# Minibinder design against a putative bacterial transcriptional regulator

The target is a putative transcriptional regulator from bacteria, possibly one domain of a larger protein.

Target sequence: MDKSTIEDQEKVHICSSEFVVAVRDTLNVISGKWKLPIIGSLCYGKKRFKDLENDIPKITPRMLSKELKELELNSIITRTVYDTTPVTVEYELTPSGRKIRELLDAMVKWGLQHRETVMHAEK

The site combines a mostly helical stretch from I30 to Y44, a helix end and loop from N54 to K58, and a helix face from R101 to G111. Hydrophobic side chains such as L36, P37, L104 and V108 lie among charged ones such as K33, D55 and D105.

The binder has 66 residues and initially meets this site mainly through helices 1 and 3, with helix 2 reaching the target's L112 and R115.

Starting design: SIEEEYQALAIFTLAAIISGNVELAEELIKRLEEMLKKYPSEDNEDLLVIFKHQLEKVKEAKRANQ

Modelled complex:
């Protein structure tokens, strides 16, 4: 192998590494018992912390705060602080976070169609 | 693995809830319940409780629009 081939493999490896990290981040976001329901709640609009708490039974405030910080760090949600009395904080999906909804919708659409194909084949 | 199967169904269940497809969501929730009877897990039971709660809110919203 010449050096040009090695450098091409390194560029592919770097892109592959970025894609692998992106896939892992996606799986981290859409798996687990807290992050997925939080995203689900926010698909219906902006929510305050208490609203999210009410939408997700069993979650503690400490855990919800932790999960929201992780989602914000991954740019799935944004946190907006309003200068009101008392201070109002709202959470909402970013454009990237809303694209996760599109992914989920596509999965359901494919799954429904595939399931009907299998069911008709079985009669 | 069982945990992977449960997580896959959980993802489909949330997608059905978000899409407002109540019939599909209820069917998937029944499937999740069946898996929990065979392979109990507190974390997965908590997730199922969350899905049932969120589906009920979708149903309430649909009734309000009728």
């Amino acid at each position: 192998m010449d050096k040009s081939t090695i450098e091409d493999q390194e560029k592919v490896h770097i892109c592959s590494s970025e894609f692998v990290v992106a896939v892992r981040d996606t799986l981290n976001v859409i798996s687990g018992k807290w992050k997925l329901p939080i995203i689900g709640s926010l698909c219906y609009g902006k929510k305050r912390f208490k609203d999210l708490e009410n939408d997700i039974p069993k979650i503690t405030p400490r855990m919800l705060s932790k999960e929201l910080k992780e989602l914000e760090l991954n740019s799935i949600i944004t946190r907006t602080v309003y200068d009101t009395t008392p201070v109002t904080v709202e959470y909402e999906l970013t454009p990237s976070g809303r694209k996760i909804r599109e992914l989920l919708d596509a999965m359901v659409k494919w799954g429904l169609q595939h399931r009907e194909t299998v069911m008709h084949a079985e009669k | 693995s069982i945990e992977e199967e449960y997580q896959a169904l959980a993802i489909f269940t949330l997608a059905a809830i978000i899409s407002g497809n109540v019939e599909l969501a209820e069917e998937l929730i029944k499937r999740l319940e069946e898996m929990l009877k065979k392979y109990p897990s507190e974390d997965n039971e908590d997730l199922l409780v969350i899905f049932k709660h969120q589906l009920e809110k979708v149903k309430e919203a649909k009734r309000a629009n009728q």

All structures and binding effects here are calculated, not measured. Each variant is built on and compared with the current lead, at first the starting design. Substitutions always refer to the binder.

## 1. I50M

I50M is predicted to impair binding. In helix 3, I50 nestles among the target's W34, P37, I56 and P57, whereas the methionine variant cannot be placed reliably. This hydrophobic patch may suit a compact, branched side chain better than a long, flexible one.

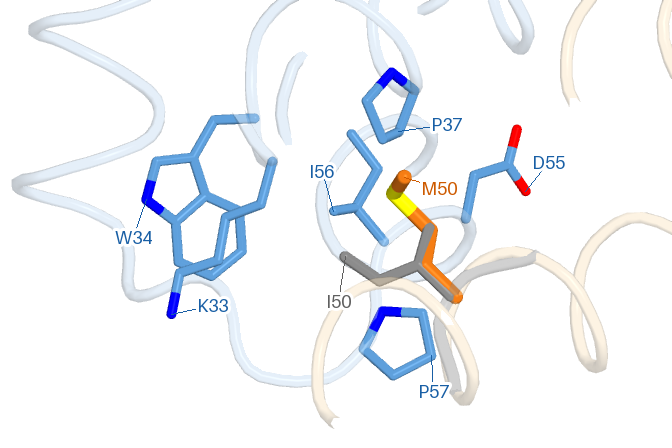
I50M laid onto the earlier design's pose near target W34, P37, I56 and P57, with the old side chain gray, the new one orange and target residues blue. Throughout, dashed lines are the polar contacts of just the one model drawn; the description keeps to bonds found in a majority of the models.

## 2. L14M

With L14M, the design is expected to be a much stronger binder. Leucine at this helix 1 position touches the target's L36 and G40; methionine keeps L36 and trades G40 for P37. Its unbranched chain plausibly fits this surface better, even though a few contacts elsewhere disappear. This variant becomes the current lead.

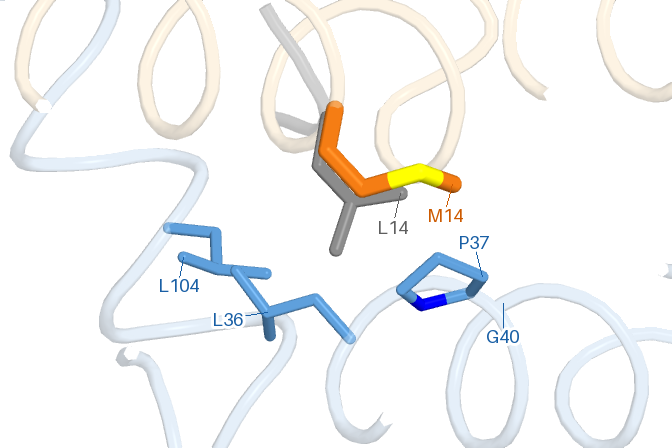
L14M with target L36, P37, G40 and L104.

## 3. Q7L

For Q7L, the predicted effect is negative. Q7 in helix 1 has no persistent partner, and leucine only grazes the target's I30. Among other shifts, the binder's M14 loses target P37 and its I18 loses target L104, so the new hydrophobic group may bring too little to offset changes further along the helix.

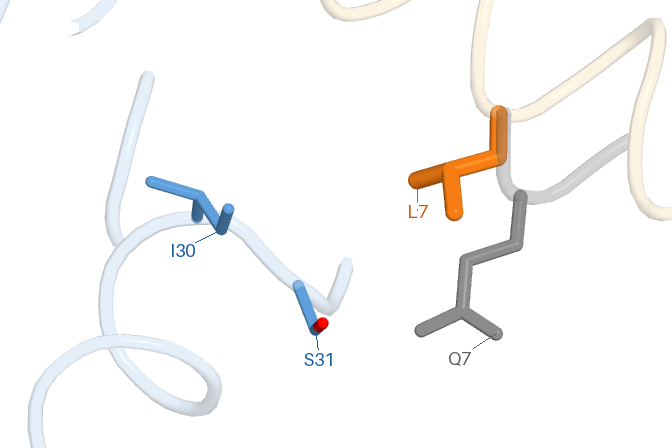
Q7L beside target I30 and S31.

## 4. Q7H and H53M

Together, Q7H and H53M are expected to give a weaker binder. Position 7 stays clear of the target. In helix 3, H53 hydrogen-bonds to the backbone of target N54 and rests against D55 and P57, while methionine retains only P57. The lost polar contact is a likely cause, though the two substitutions are not separated.

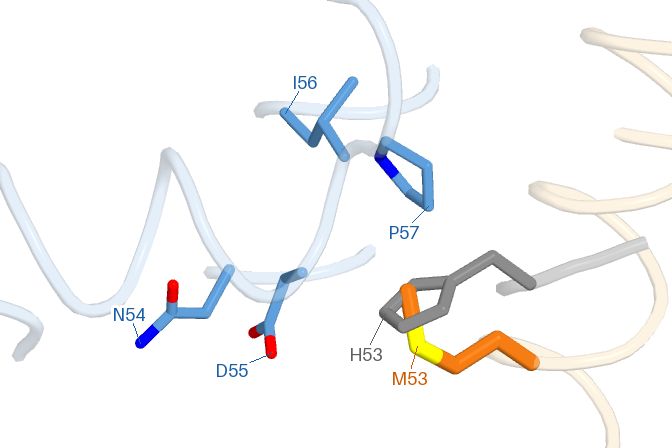
H53M with target N54, D55, I56 and P57.

## 5. Q7L and Q54N

Q7L combined with Q54N is predicted to impair binding severely, and no dependable pose emerges. In the current lead, Q54 of helix 3 hydrogen-bonds to the backbones of target P37 and D55. Asparagine has the same amide but is one carbon shorter and may not reach both. Q7L alone does less harm, which implicates Q54N in the extra loss.

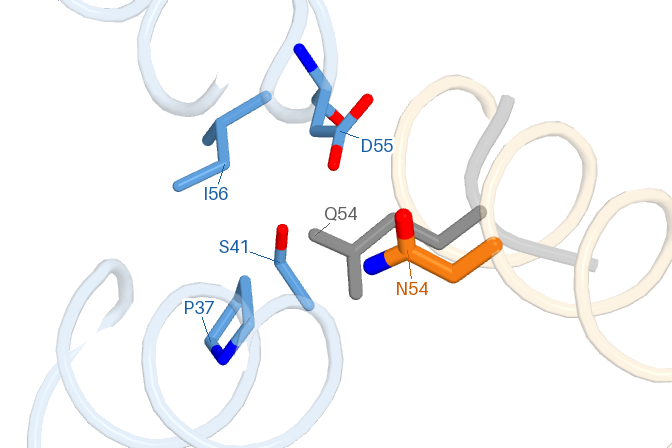
Q54N among target P37, S41, D55 and I56.

## 6. T13I and H53R

The predicted effect of T13I with H53R is positive. Neither residue at position 13 in helix 1 engages the target consistently. R53 preserves histidine's backbone hydrogen bond to target N54 and its contacts with D55 and P57, so the contacts leave the gain unexplained. Arginine may complement the acidic D55, or isoleucine may stabilize the binder. Both substitutions enter the current lead.

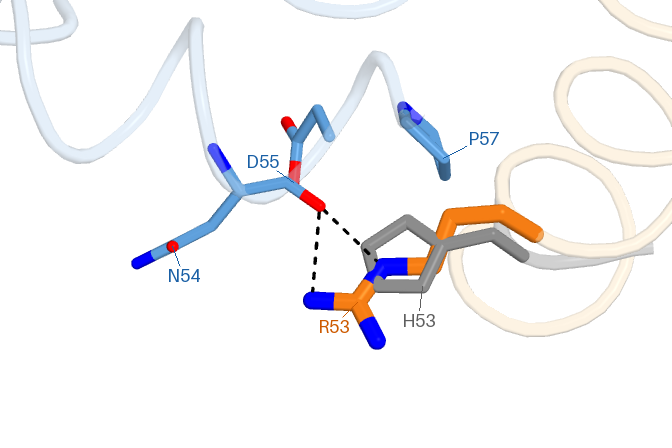
H53R with target N54, D55 and P57.

## 7. A15E, E27K and D43P

A15E, E27K and D43P together are expected to make a far weaker binder, and its placement is uncertain. Each has a possible cost. Glutamate puts a charge where A15 meets target L104, lysine reverses the charge that pairs with target R115, and proline removes the salt bridge to target K33 while constraining the backbone of helix 3. Their shares cannot be assigned.

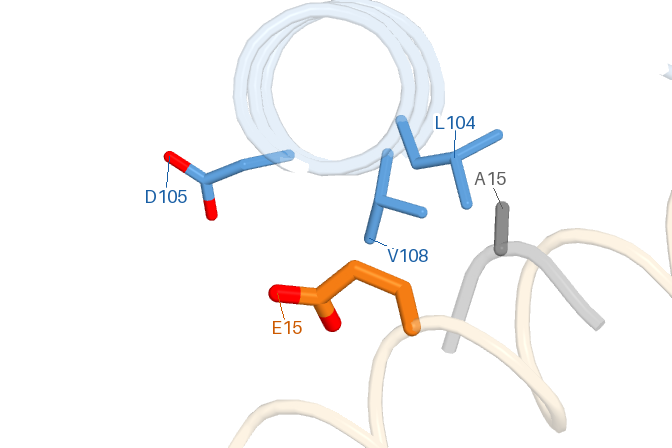
A15E near target L104, D105 and V108.

## 8. S19K

S19K leaves predicted binding about the same. S19, at the end of helix 1, hydrogen-bonds to target D105; lysine lies against that residue without forming a salt bridge. Nearby, the binder's I17 regains a backbone hydrogen bond to target Y44, and I18 exchanges target L104 for C43. These changes appear to balance, and the current lead keeps serine.

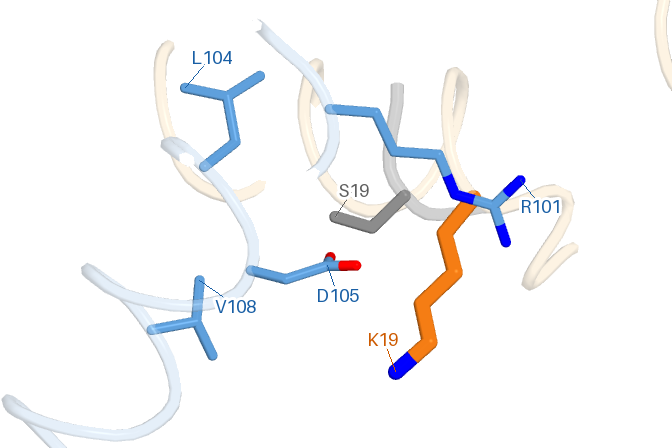
S19K with target R101, L104, D105 and V108.

## 9. Q7G, E27M and R53Q

The combination of Q7G, E27M and R53Q is predicted to impair binding. Position 7 still has no regular partner, though glycine could loosen helix 1. M27 touches target R115 but cannot form glutamate's salt bridge. Q53 keeps the hydrogen bond to target N54 and the contact with P57 but loses D55. Weaker charge complementarity is one possible explanation.

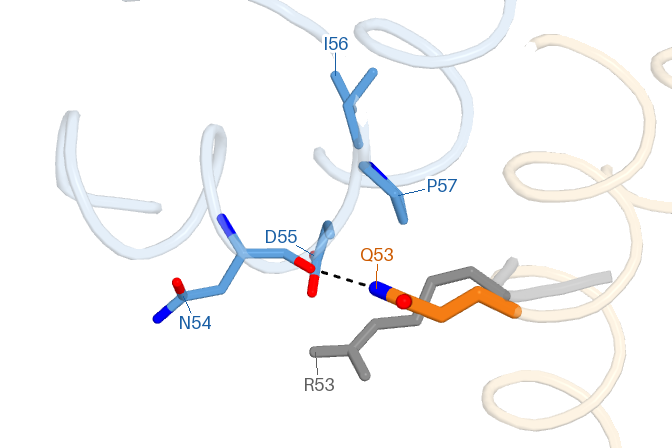
R53Q with target N54, D55, I56 and P57.

## 10. D43L and K57R

For D43L with K57R, both in helix 3, the predicted effect is strongly negative. Leucine gives up the salt bridge to target K33 and finds no replacement. Arginine maintains lysine's salt bridge to target D55 but brings its positive charge close to target K47. The lost attraction and the added repulsion may both contribute.

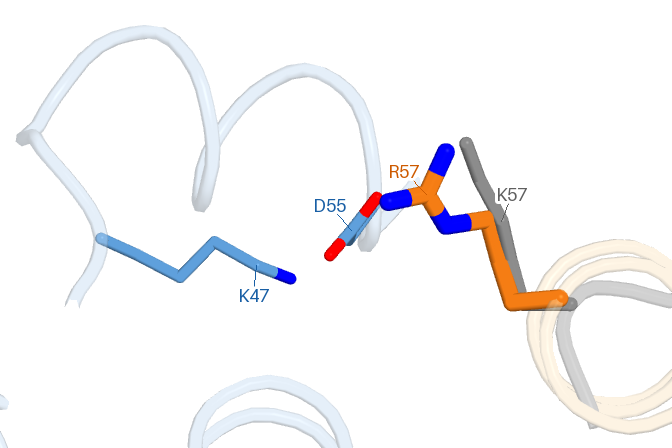
K57R with target K47 and D55.

## 11. A15G and G20I

A design carrying A15G and G20I is expected to be a weaker binder. Without alanine's methyl group, position 15 only brushes target L104 and V108. I20, in the loop after helix 1, skims target Y44, while the binder's A61 loses that ring. Contacts gained along helix 1 do not compensate, perhaps because the loop needs glycine's flexibility.

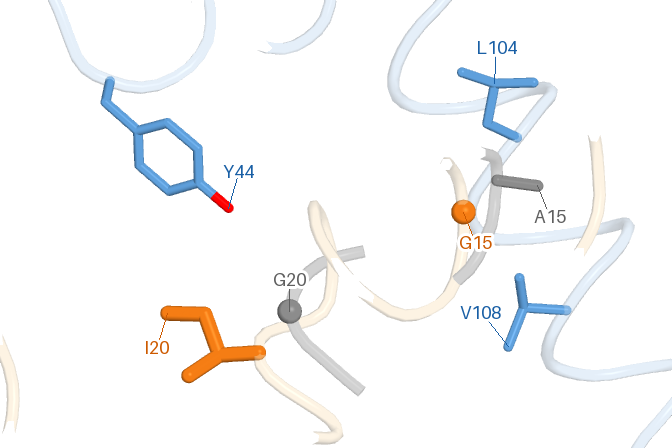
A15G and G20I with target Y44, L104 and V108.

## 12. L24F, D43E and K57R

L24F, D43E and K57R jointly have a negative predicted effect. In helix 2, F24 adds target V108 to leucine's contact with L112. E43 touches target K33 but loses the salt bridge despite keeping its charge, suggesting that length matters. R57 again pairs with target D55 while approaching K47. The electrostatic changes may outweigh any benefit from the ring.

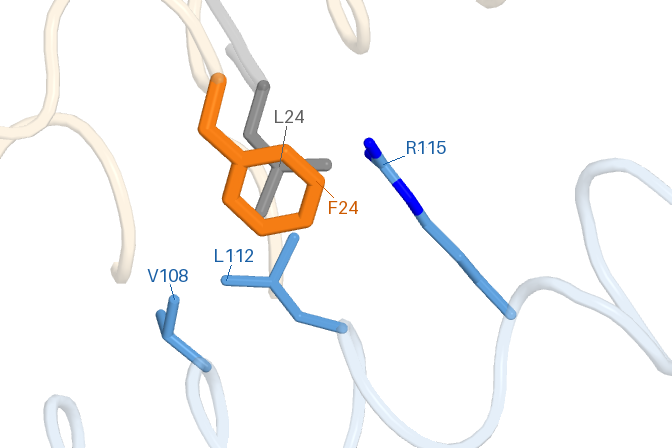
L24F near target V108, L112 and R115.

## 13. M14L and R53H

M14L and R53H, which restore two starting residues, are predicted to impair binding greatly. L14 holds target L36 but loses P37, while H53 has the same partners as arginine. The result agrees with the large predicted gain from L14M alone, although position 53 may also contribute.

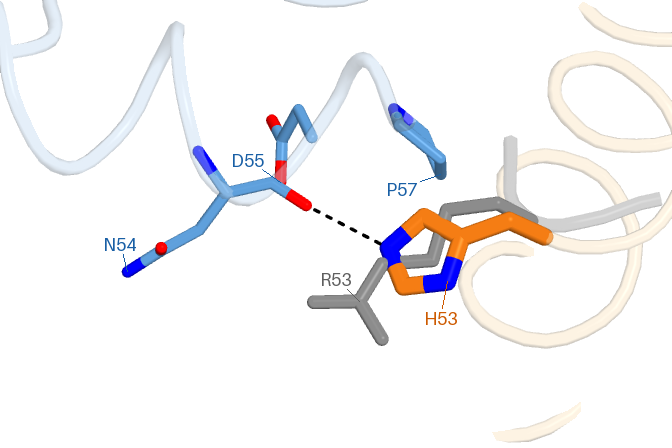
R53H with target N54, D55 and P57.

## 14. I11E

I11E is expected to produce a weaker binder. I11 in helix 1 lightly touches target I30 and M107, whereas glutamate skirts I30, S31, G32 and L36 without gaining a salt bridge. An unpaired charge probably suits this largely nonpolar surface poorly. The binder's K57 also ends up near the like-charged target K47.

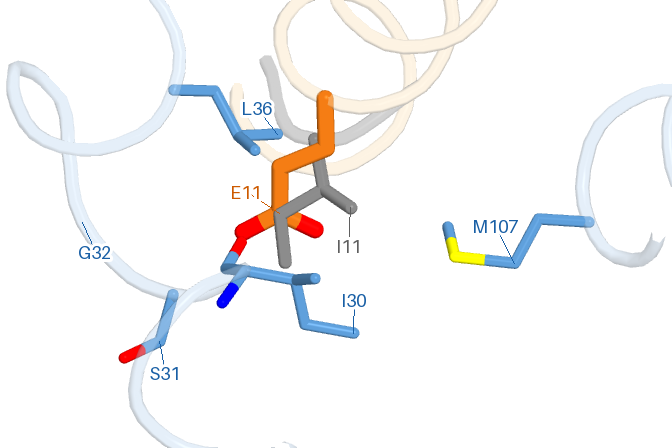
I11E among target I30, S31, G32, L36 and M107.

## 15. S19N, Q54R and A61V

With S19N, Q54R and A61V, the predicted effect is strongly negative, and the complex cannot be modelled with confidence. The replaced residues supply a hydrogen bond to target D105, backbone hydrogen bonds to target P37 and D55, and a contact with target Y44, respectively. Arginine may be too large for the space around Q54, but it is not tested alone.

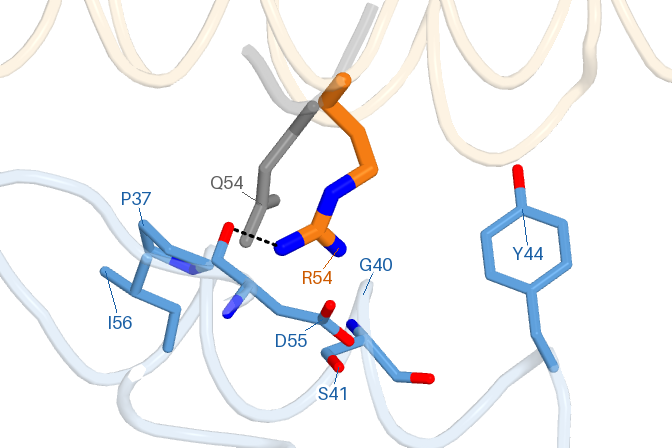
Q54R among target P37, G40, S41, Y44, D55 and I56.

## 16. E5Y and I18T

E5Y paired with I18T is expected to yield a much weaker binder. Position 5 stays off the interface. I18 in helix 1 contacts target G40, R101 and L104; threonine instead touches C43 and makes a backbone hydrogen bond to R101. The binder also loses contacts with target D105, G111 and L112. A hydroxyl may be unwelcome here, though E5Y could share the blame.

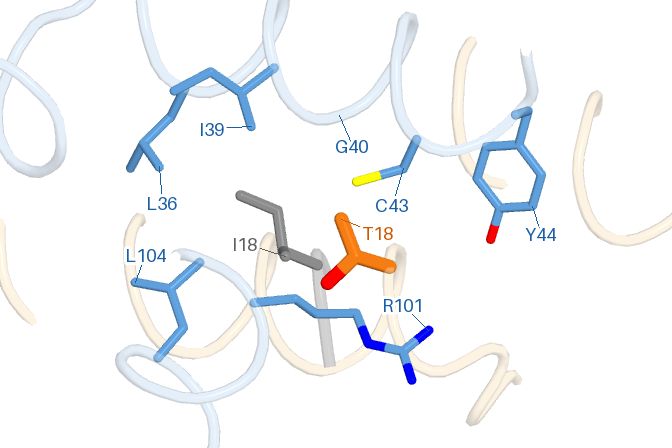
I18T with target L36, G40, C43, R101 and L104.

## 17. A15G, I18V and S19K

A15G, I18V and S19K together are predicted to improve binding. G15 only brushes target L104 and V108. V18 exchanges target G40 and L104 for C43, keeps R101, and makes backbone hydrogen bonds to Y44 and R101. K19 gives up serine's hydrogen bond but lies along target R101 and D105 and forms a salt bridge with E102.

Smaller residues at 15 and 18 may let the helix end settle differently, while valine, unlike threonine, stays nonpolar. S19K alone is neutral and A15G appears in an earlier predicted loss, so context may matter. All three pass into the current lead.

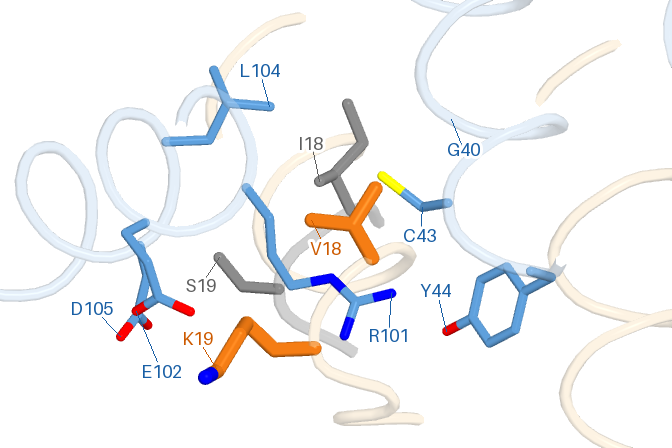
I18V and S19K with target C43, Y44, R101, E102 and D105.

## 18. A25S

A25S is predicted to impair binding markedly. Neither residue at this helix 2 position has a lasting target contact. The binder's M14 and V18 gain target G40 and K19 loses R101, which hardly explains so large an effect. Serine may disturb the binder's own helix or core.

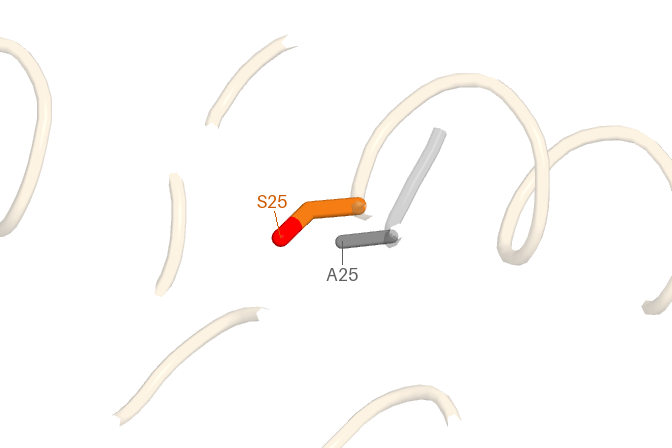
A25S, with no target residue close enough to be drawn.

## What the predictions favor

The best design is variant 17, carrying T13I, L14M, A15G, I18V, S19K and H53R. It is expected to be a much stronger binder than the starting design, and its interface is modelled with confidence.

Final design: SIEEEYQALAIFIMGAIVKGNVELAEELIKRLEEMLKKYPSEDNEDLLVIFKRQLEKVKEAKRANQ

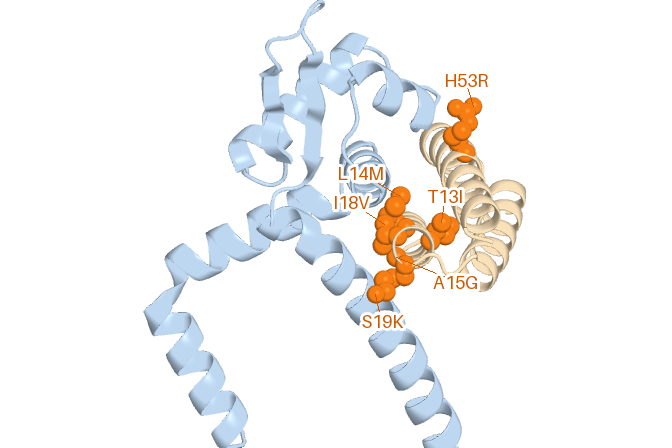
The whole final complex, with the target pale blue, the binder pale orange and side chains that differ from the start as orange spheres.

On helix 1, the predictions favor methionine at 14 against target L36 and P37, the clearest single gain. Hydrophobic I11 and F12 cover target M107 and V108. The helix end does best with G15, V18 and K19 as a set, combining a small nonpolar side chain near target C43, backbone hydrogen bonds to Y44 and R101, and a positive charge for E102.

On helix 3, they favor branched I50 against target W34, P37, I56 and P57, and glutamine at 54 for backbone hydrogen bonds. Aspartates at 43 and 46 pair with target K33, though 46 is never varied. Arginine at 53 and lysine at 57 suit the surroundings of target D55.

The predictions argue against glutamate at 11, leucine at 7, methionine at 50 and serine at 25. With less certainty, since the evidence comes from combined substitutions, they also discourage a charge at 15, a polar residue at 18, replacing D43 or Q54, and arginine at 57, which approaches target K47.